Student: The target is antitoxin HicB from Actinomyces.

Target sequence: MSTYTVTVTREADAWLAQCDQEPTAHTWAPTLVALRHAIIDAIILAADLPDDAVVDMRLTAGDDLGDDVVRAIELGNRRADLHAAQVALREDTLASVRDLLDAGYSVRDVAGAVGLSPGRVTQIA

Starting minibinder sequence: HSKLYYTKKVAFLVFLETKANPHLSLEGRKKVVDDIVAEFKQYFTEEQYERLKRKLYRIVARI

The two are predicted to dock like this:
């Protein structure tokens, strides 16, 4: 689960964001793309994180947003979860390939086990 | 009060002022940052003051 959750609301021509875990981190922006960037920087300030911190956050829809926007925010969260799973799987694959080769399995047996080409297995080693 | 307490106050005041004046140019938003941060300069080292300004400039550039 993400370290920070950010409640998004709409007011007039602005999107508003407030971090649930660090409520003094709040901002506005004219677009949701701009809002994502601004709220990350607001969290870094409010939580006293390093300037280059990678902030693990997700948007949550506040009250009174249209159903289409709510579904889009939820879809964005699903996409982020899938990306994180792909990154973790790549890391696990590298570790498994190296461990099996170190244990003495052939390149072709490792390739067959993890579902990669033998050339890719050799490249990882 | 700690440096973090004043950082949060400055950030909140910048939020209020820029939201109240949404049509300010980037130069205008940076001036808001400059003015507010200057009011609290005594609570920060020079290094902390410059980092706070740089961070707030990034925030107001996105809005």
């Amino acid at each position: 689960m993400s370290t920070y959750t950010v409640t998004v609301t709409r007011e007039a021509d602005a999107w508003l964001a407030q971090c649930d875990q660090e409520p003094t981190a709040h901002t506005w922006a004219p677009t949701l793309v701009a809002l994502r960037h601004a709220i990350i920087d607001a969290i870094i300030l409010a939580a006293d994180l390093p300037d280059d911190a990678v902030v693990d956050m997700r948007l949550t829809a506040g009250d009174d947003l249209g159903d289409d926007v709510v579904r889009a925010i939820e879809l964005g969260n699903r996409r982020a979860d899938l990306h994180a799973a792909q990154v973790a799987l790549r890391e696990d694959t590298l570790a498994s390939v190296r461990d099996l080769l170190d244990a003495g399995y052939s390149v072709r047996d490792v390739a067959g086990a993890v579902g990669l080409s033998p050339g890719r297995v050799t490249q990882i080693a | 009060h700690s440096k973090l307490y004043y950082t949060k106050k400055v950030a909140f005041l910048v939020f209020l002022e820029t939201k109240a004046n949404p049509h300010l140019s980037l130069e205008g938003r940076k001036k808001v940052v400059d003015d507010i941060v200057a009011e609290f300069k005594q609570y920060f080292t020079e290094e902390q003051y410059e980092r706070l300004k740089r961070k707030l400039y990034r925030i107001v550039a996105r809005i």

Tutor: All the structures and binding effects here are predicted by computation, not measured.

Student: What does p.Phe15Tyr do in the binder's first helix?

Tutor: It is predicted to be tolerated, with binding about the same. Tyrosine lies against target His26, Thr27 and Trp28 just as phenylalanine does, and its hydroxyl finds no evident partner. Binder Arg51 gains a salt bridge to target Asp48, but the starting design remains the current lead.

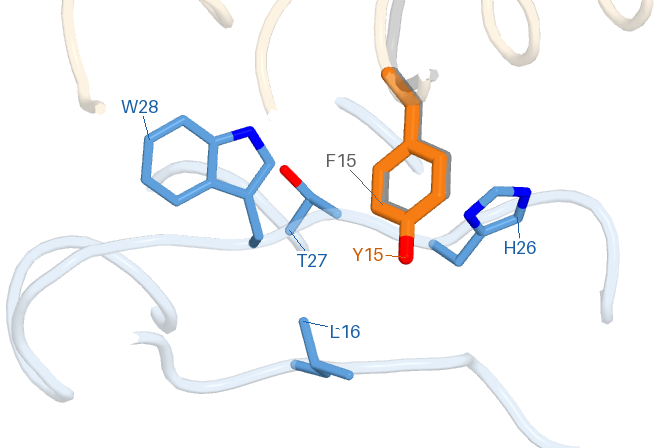
The p.Phe15Tyr edit, with the old side chain in gray, the new one in orange, and target residues including His26, Thr27 and Trp28 in blue. Throughout, dashed lines are the polar contacts of just the one model drawn; a bond that most other predictions lack is treated as absent in the text.

Student: What about p.Lys55Arg, in the third helix?

Tutor: Computed binding goes up sharply, and this mutant becomes the current lead. Lysine touches target Leu45 and bonds with Asp51. Arginine keeps the Leu45 contact, forms salt bridges to both Asp48 and Asp51, and hydrogen-bonds to the backbone of Leu49 instead of Asp51. Its broad guanidinium group seems to suit this acidic loop, although binder Leu4 and Leu52 lose their target contacts.

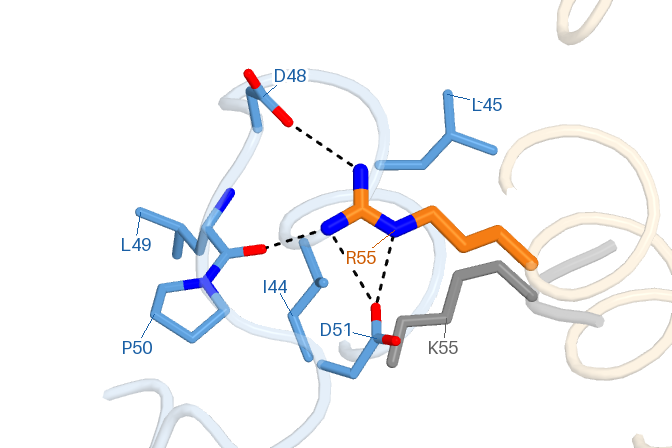
The p.Lys55Arg edit beside target Leu45, Asp48, Leu49 and Asp51.

Student: How does p.Phe15Ile fare?

Tutor: It is predicted to be very damaging. The phenylalanine ring spans target His26, Thr27 and Trp28, whereas the isoleucine mutant cannot be placed reliably on the target. A shorter, branched side chain probably cannot cover that aromatic patch.

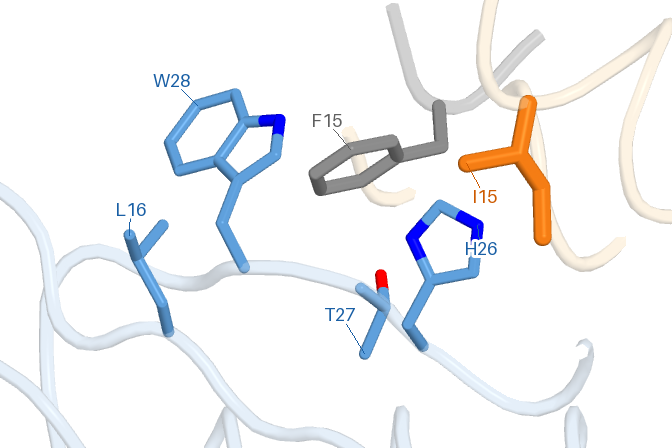
The p.Phe15Ile edit near target His26, Thr27 and Trp28.

Student: And p.Phe15Arg?

Tutor: This mutant is predicted to bind far more weakly, so Phe15 stays. No dependable bound arrangement emerges. Arginine has length and a flat tip, but its charge and flexibility may make it a poor substitute for a ring against target His26 and Trp28.

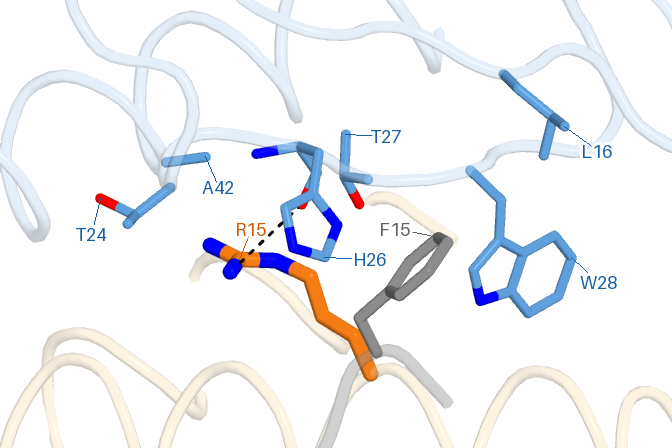
The p.Phe15Arg edit with target Thr24, His26, Thr27 and Trp28.

Student: What happens with p.Arg62Phe, late in the third helix?

Tutor: Computed binding hardly moves, and the current lead is unchanged. Phenylalanine still rests on target His37 and Ala38 but gives up the salt bridge to Asp41. Elsewhere, binder Arg54 and Arg55 lose polar contacts while Leu4, Arg51 and Leu52 pick up interactions, so the changes may offset one another.

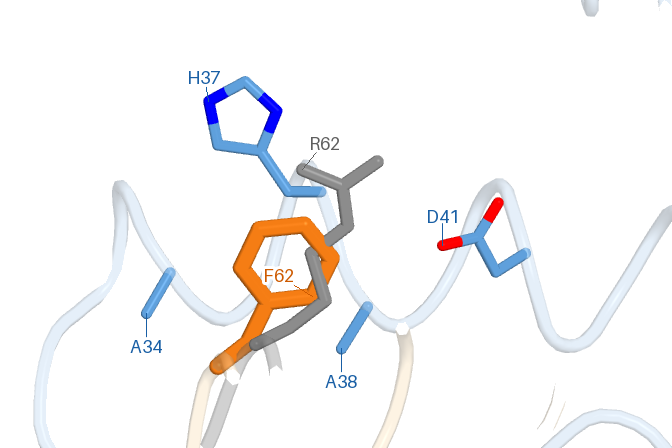
The p.Arg62Phe edit beside target His37, Ala38 and Asp41.

Student: What is the effect of p.Thr18Lys, in the first helix?

Tutor: The predicted effect is strongly negative. Threonine sits against target Trp28 and hydrogen-bonds to it, while with lysine the binder's placement becomes uncertain. A long, charged chain probably cannot reproduce that close polar fit.

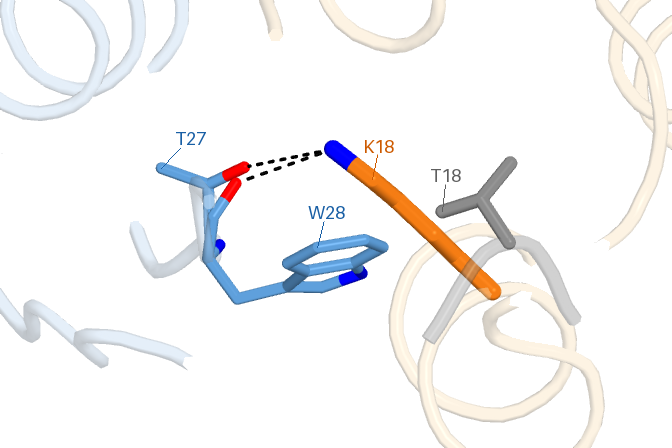
The p.Thr18Lys edit near target Thr27 and Trp28.

Student: How about p.Ile59Tyr, in the third helix?

Tutor: It is predicted to diminish binding. Isoleucine nestles against Asp41 and Ala42 on the target's helix. Tyrosine keeps Asp41, reaches Ala38 and hydrogen-bonds to Thr27, but leaves Ala42. Binder Arg62 also loses target Ala38, and binder Ile63 loses target Ala29, suggesting that the larger ring disturbs its neighbors.

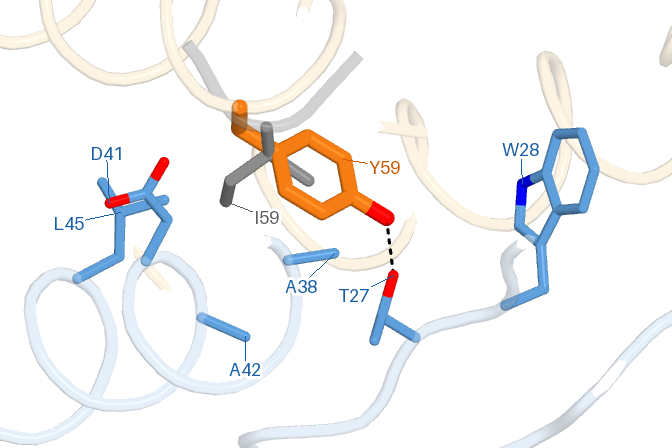
The p.Ile59Tyr edit among target Thr27, Ala38, Asp41 and Ala42.

Student: And p.Arg54Glu, on the same helix?

Tutor: Computed binding goes down. Arginine forms a salt bridge with target Asp51, whereas glutamate makes no lasting contact. The likely problem is a negative charge facing an already acidic loop.

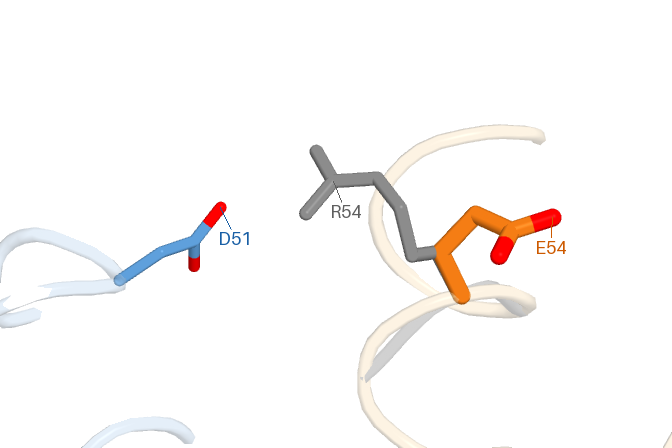
The p.Arg54Glu edit with target Asp51.

Student: What does p.Thr18Val do?

Tutor: It is predicted to diminish binding greatly, and the modelled complex is no longer trustworthy. Valine has nearly threonine's shape, with a methyl in place of the hydroxyl. That points to the hydrogen bond with target Trp28 as the important feature of binder Thr18, which is retained.

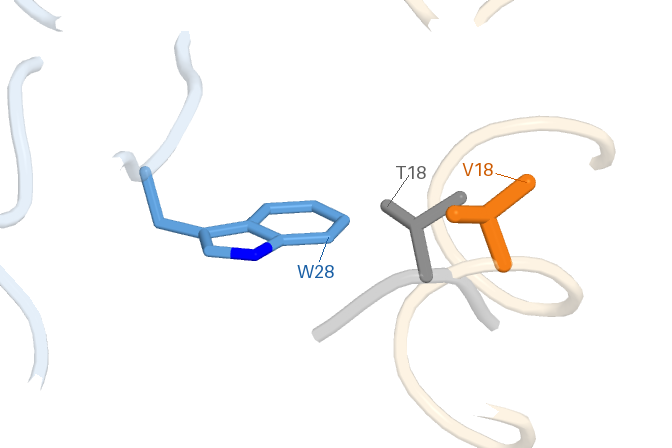
The p.Thr18Val edit beside target Trp28.

Student: What about its neighbor, with p.Lys19Arg?

Tutor: This edit is predicted to boost binding, and it joins Arg55 in the current lead. Lysine pairs with target Glu11 and touches Leu16 and Trp28. Arginine lets go of Leu16 but keeps the others and adds a salt bridge to Asp13. Its wider charged head plausibly engages this acidic patch better.

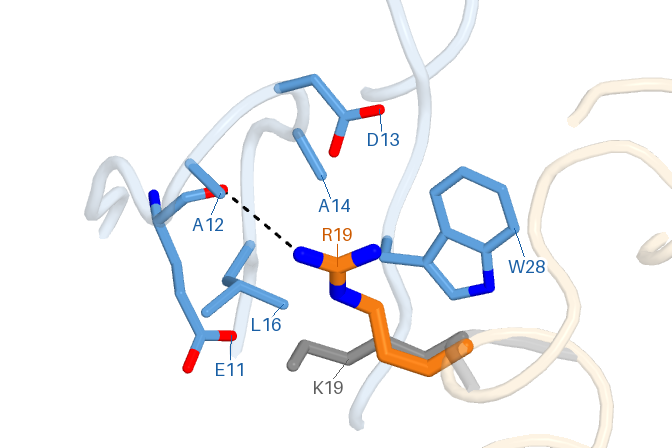
The p.Lys19Arg edit near target Glu11, Asp13, Leu16 and Trp28.

Student: How does p.Ile59Lys compare with that lead?

Tutor: It is predicted to bind much more weakly, with no reliable position on the target. One might expect lysine to pair with target Asp41, but isoleucine's nonpolar fit against Asp41 and Ala42 appears to matter more. Partly burying a charge there could be costly.

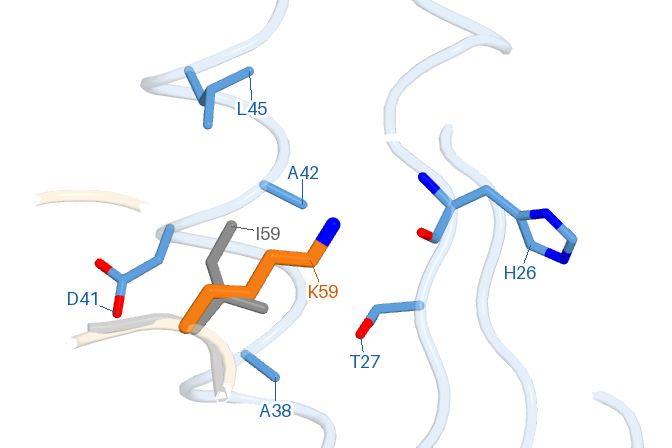
The p.Ile59Lys mutant overlaid on the current lead's pose, with target Asp41, Ala42 and Leu45.

Student: And p.Arg62Asn?

Tutor: The predicted effect is neutral, so Arg62 stays. Asparagine preserves the contacts with target His37 and Ala38, and replaces the Asp41 salt bridge with hydrogen bonds to Asp41 and the His37 backbone. Binder Ile59 also reaches target Leu45. Since phenylalanine is tolerated too, position 62 seems not to need a charge.

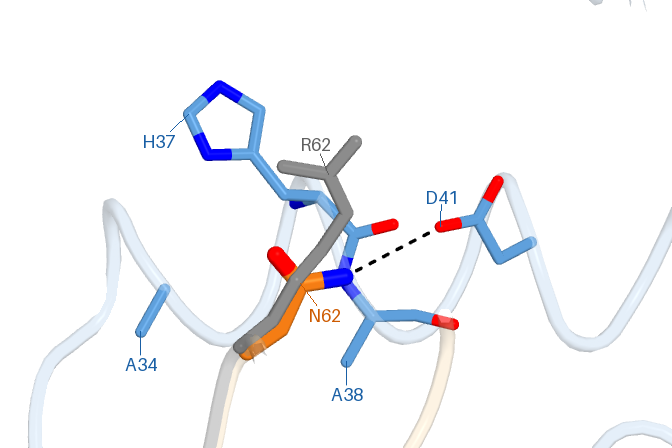
The p.Arg62Asn edit beside target His37, Ala38 and Asp41.

Student: What comes of p.Arg19Gly?

Tutor: Computed binding drops steeply. The salt bridges to target Glu11 and Asp13 disappear, and glycine only grazes Trp28. Those losses probably explain the result, though glycine may also loosen the binder's helix.

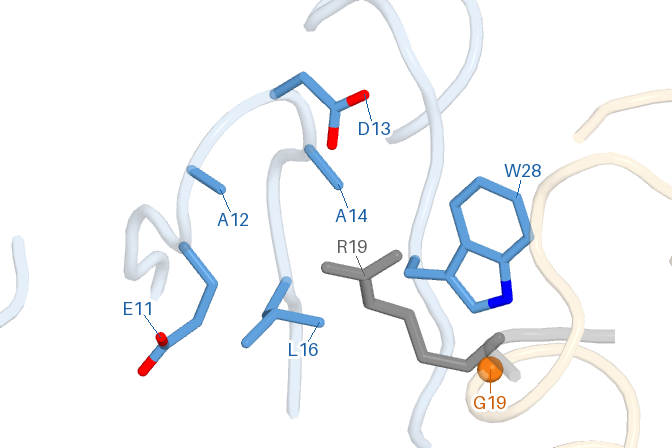
The p.Arg19Gly edit with target Glu11, Asp13 and Trp28.

Student: What about p.Ile63Val, at the binder's C-terminus?

Tutor: It is predicted to be damaging. Valine touches target Trp28 and Ala29 just as isoleucine does, so the local contacts do not explain the decline. Farther away, binder Arg54 loses its salt bridge to target Asp51, but that may not be the cause.

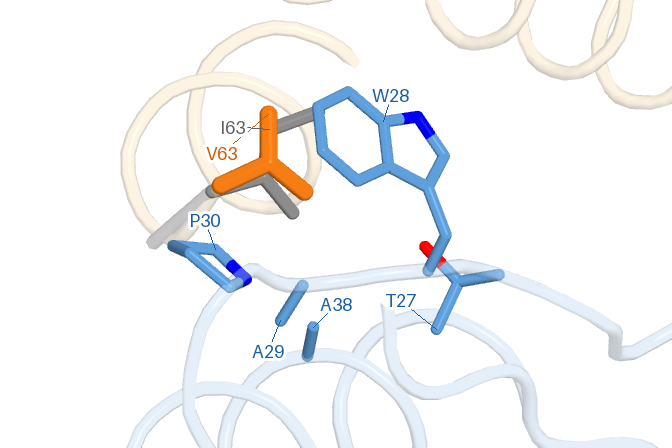
The p.Ile63Val edit near target Trp28 and Ala29.

Student: And p.Ile63Asn?

Tutor: This mutant is predicted to bind more tightly and becomes the current lead, retaining Arg19 and Arg55. Asparagine leaves target Ala29 but stays against Trp28 and hydrogen-bonds to its backbone, which may account for the gain. Elsewhere, binder Leu52 gains target Leu45 and binder Arg62 gains target Ala34, while binder Arg54 and Arg58 lose their bonds to target Asp51.

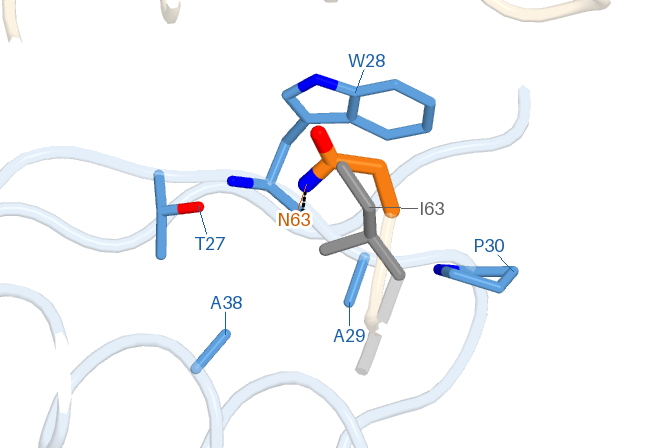
The p.Ile63Asn edit beside target Thr27, Trp28 and Ala29.

Student: What does p.Asn63Tyr do from there?

Tutor: Its predicted effect is strongly negative. Tyrosine still touches target Trp28, but trades the backbone hydrogen bond for a bond to Thr27. Binder Arg62 gains a salt bridge to target Asp41 and loses Ala34. The small amide apparently fits this strand in a way the bulky ring cannot.

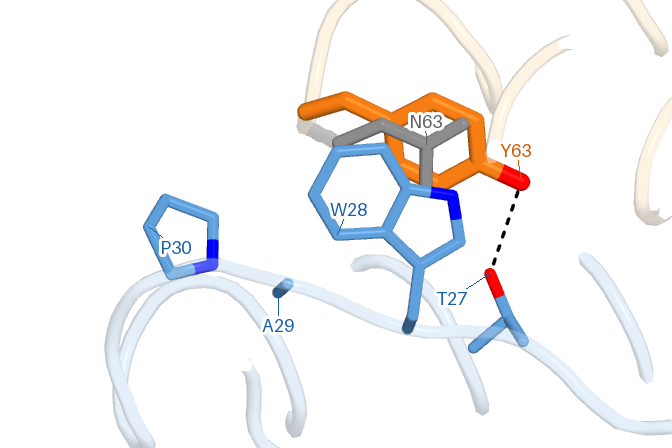
The p.Asn63Tyr edit with target Thr27 and Trp28.

Student: How does p.Arg19Val fare?

Tutor: It is predicted to diminish binding severely. In the current lead, arginine bonds to both the side chain and backbone of target Glu11 and leans on Trp28. Valine keeps only Trp28, being short and uncharged. Contacts gained by binder Lys8, Phe12 and Arg54 do not appear to compensate.

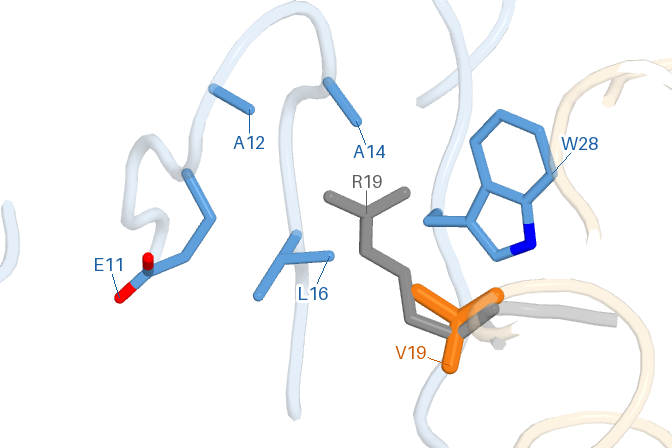
The p.Arg19Val edit near target Glu11, Leu16 and Trp28.

Student: Which design ranks highest overall?

Tutor: The one combining p.Lys19Arg, p.Lys55Arg and p.Ile63Asn. It is predicted to bind far more tightly than the start, and its interface is modelled with confidence.

Its sequence: HSKLYYTKKVAFLVFLETRANPHLSLEGRKKVVDDIVAEFKQYFTEEQYERLKRRLYRIVARN

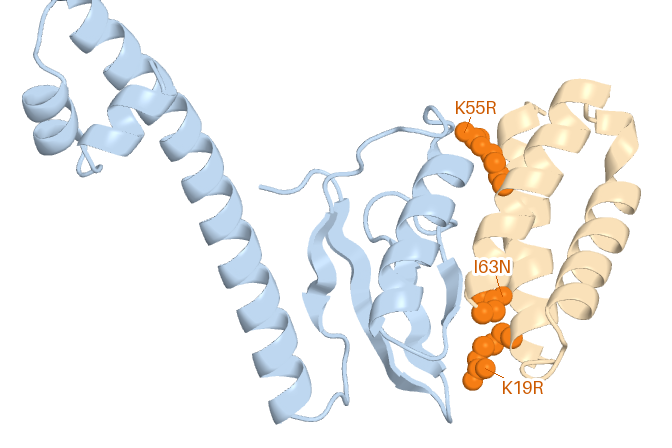
The whole final complex, with the target in pale blue, the binder in pale orange, and side chains that differ from the start as orange spheres.

Student: So what does this target want from a binder?

Tutor: Around target Trp28, the predictions favor an aromatic ring at binder position 15, threonine's hydroxyl at 18, arginine at 19 to reach target Glu11, and asparagine at 63 to bond with the strand's backbone. Against the target's helix they favor nonpolar isoleucine at 59, while 62 accepts quite different side chains. At the target's acidic Asp48 and Asp51 loop, they favor arginine over lysine at 55 and a positive charge over a negative one at 54.

They argue against replacing the ring at 15 with isoleucine or arginine, removing the hydroxyl at 18, putting a short, uncharged residue at 19, adding bulk or charge at 59, and using valine or tyrosine at 63.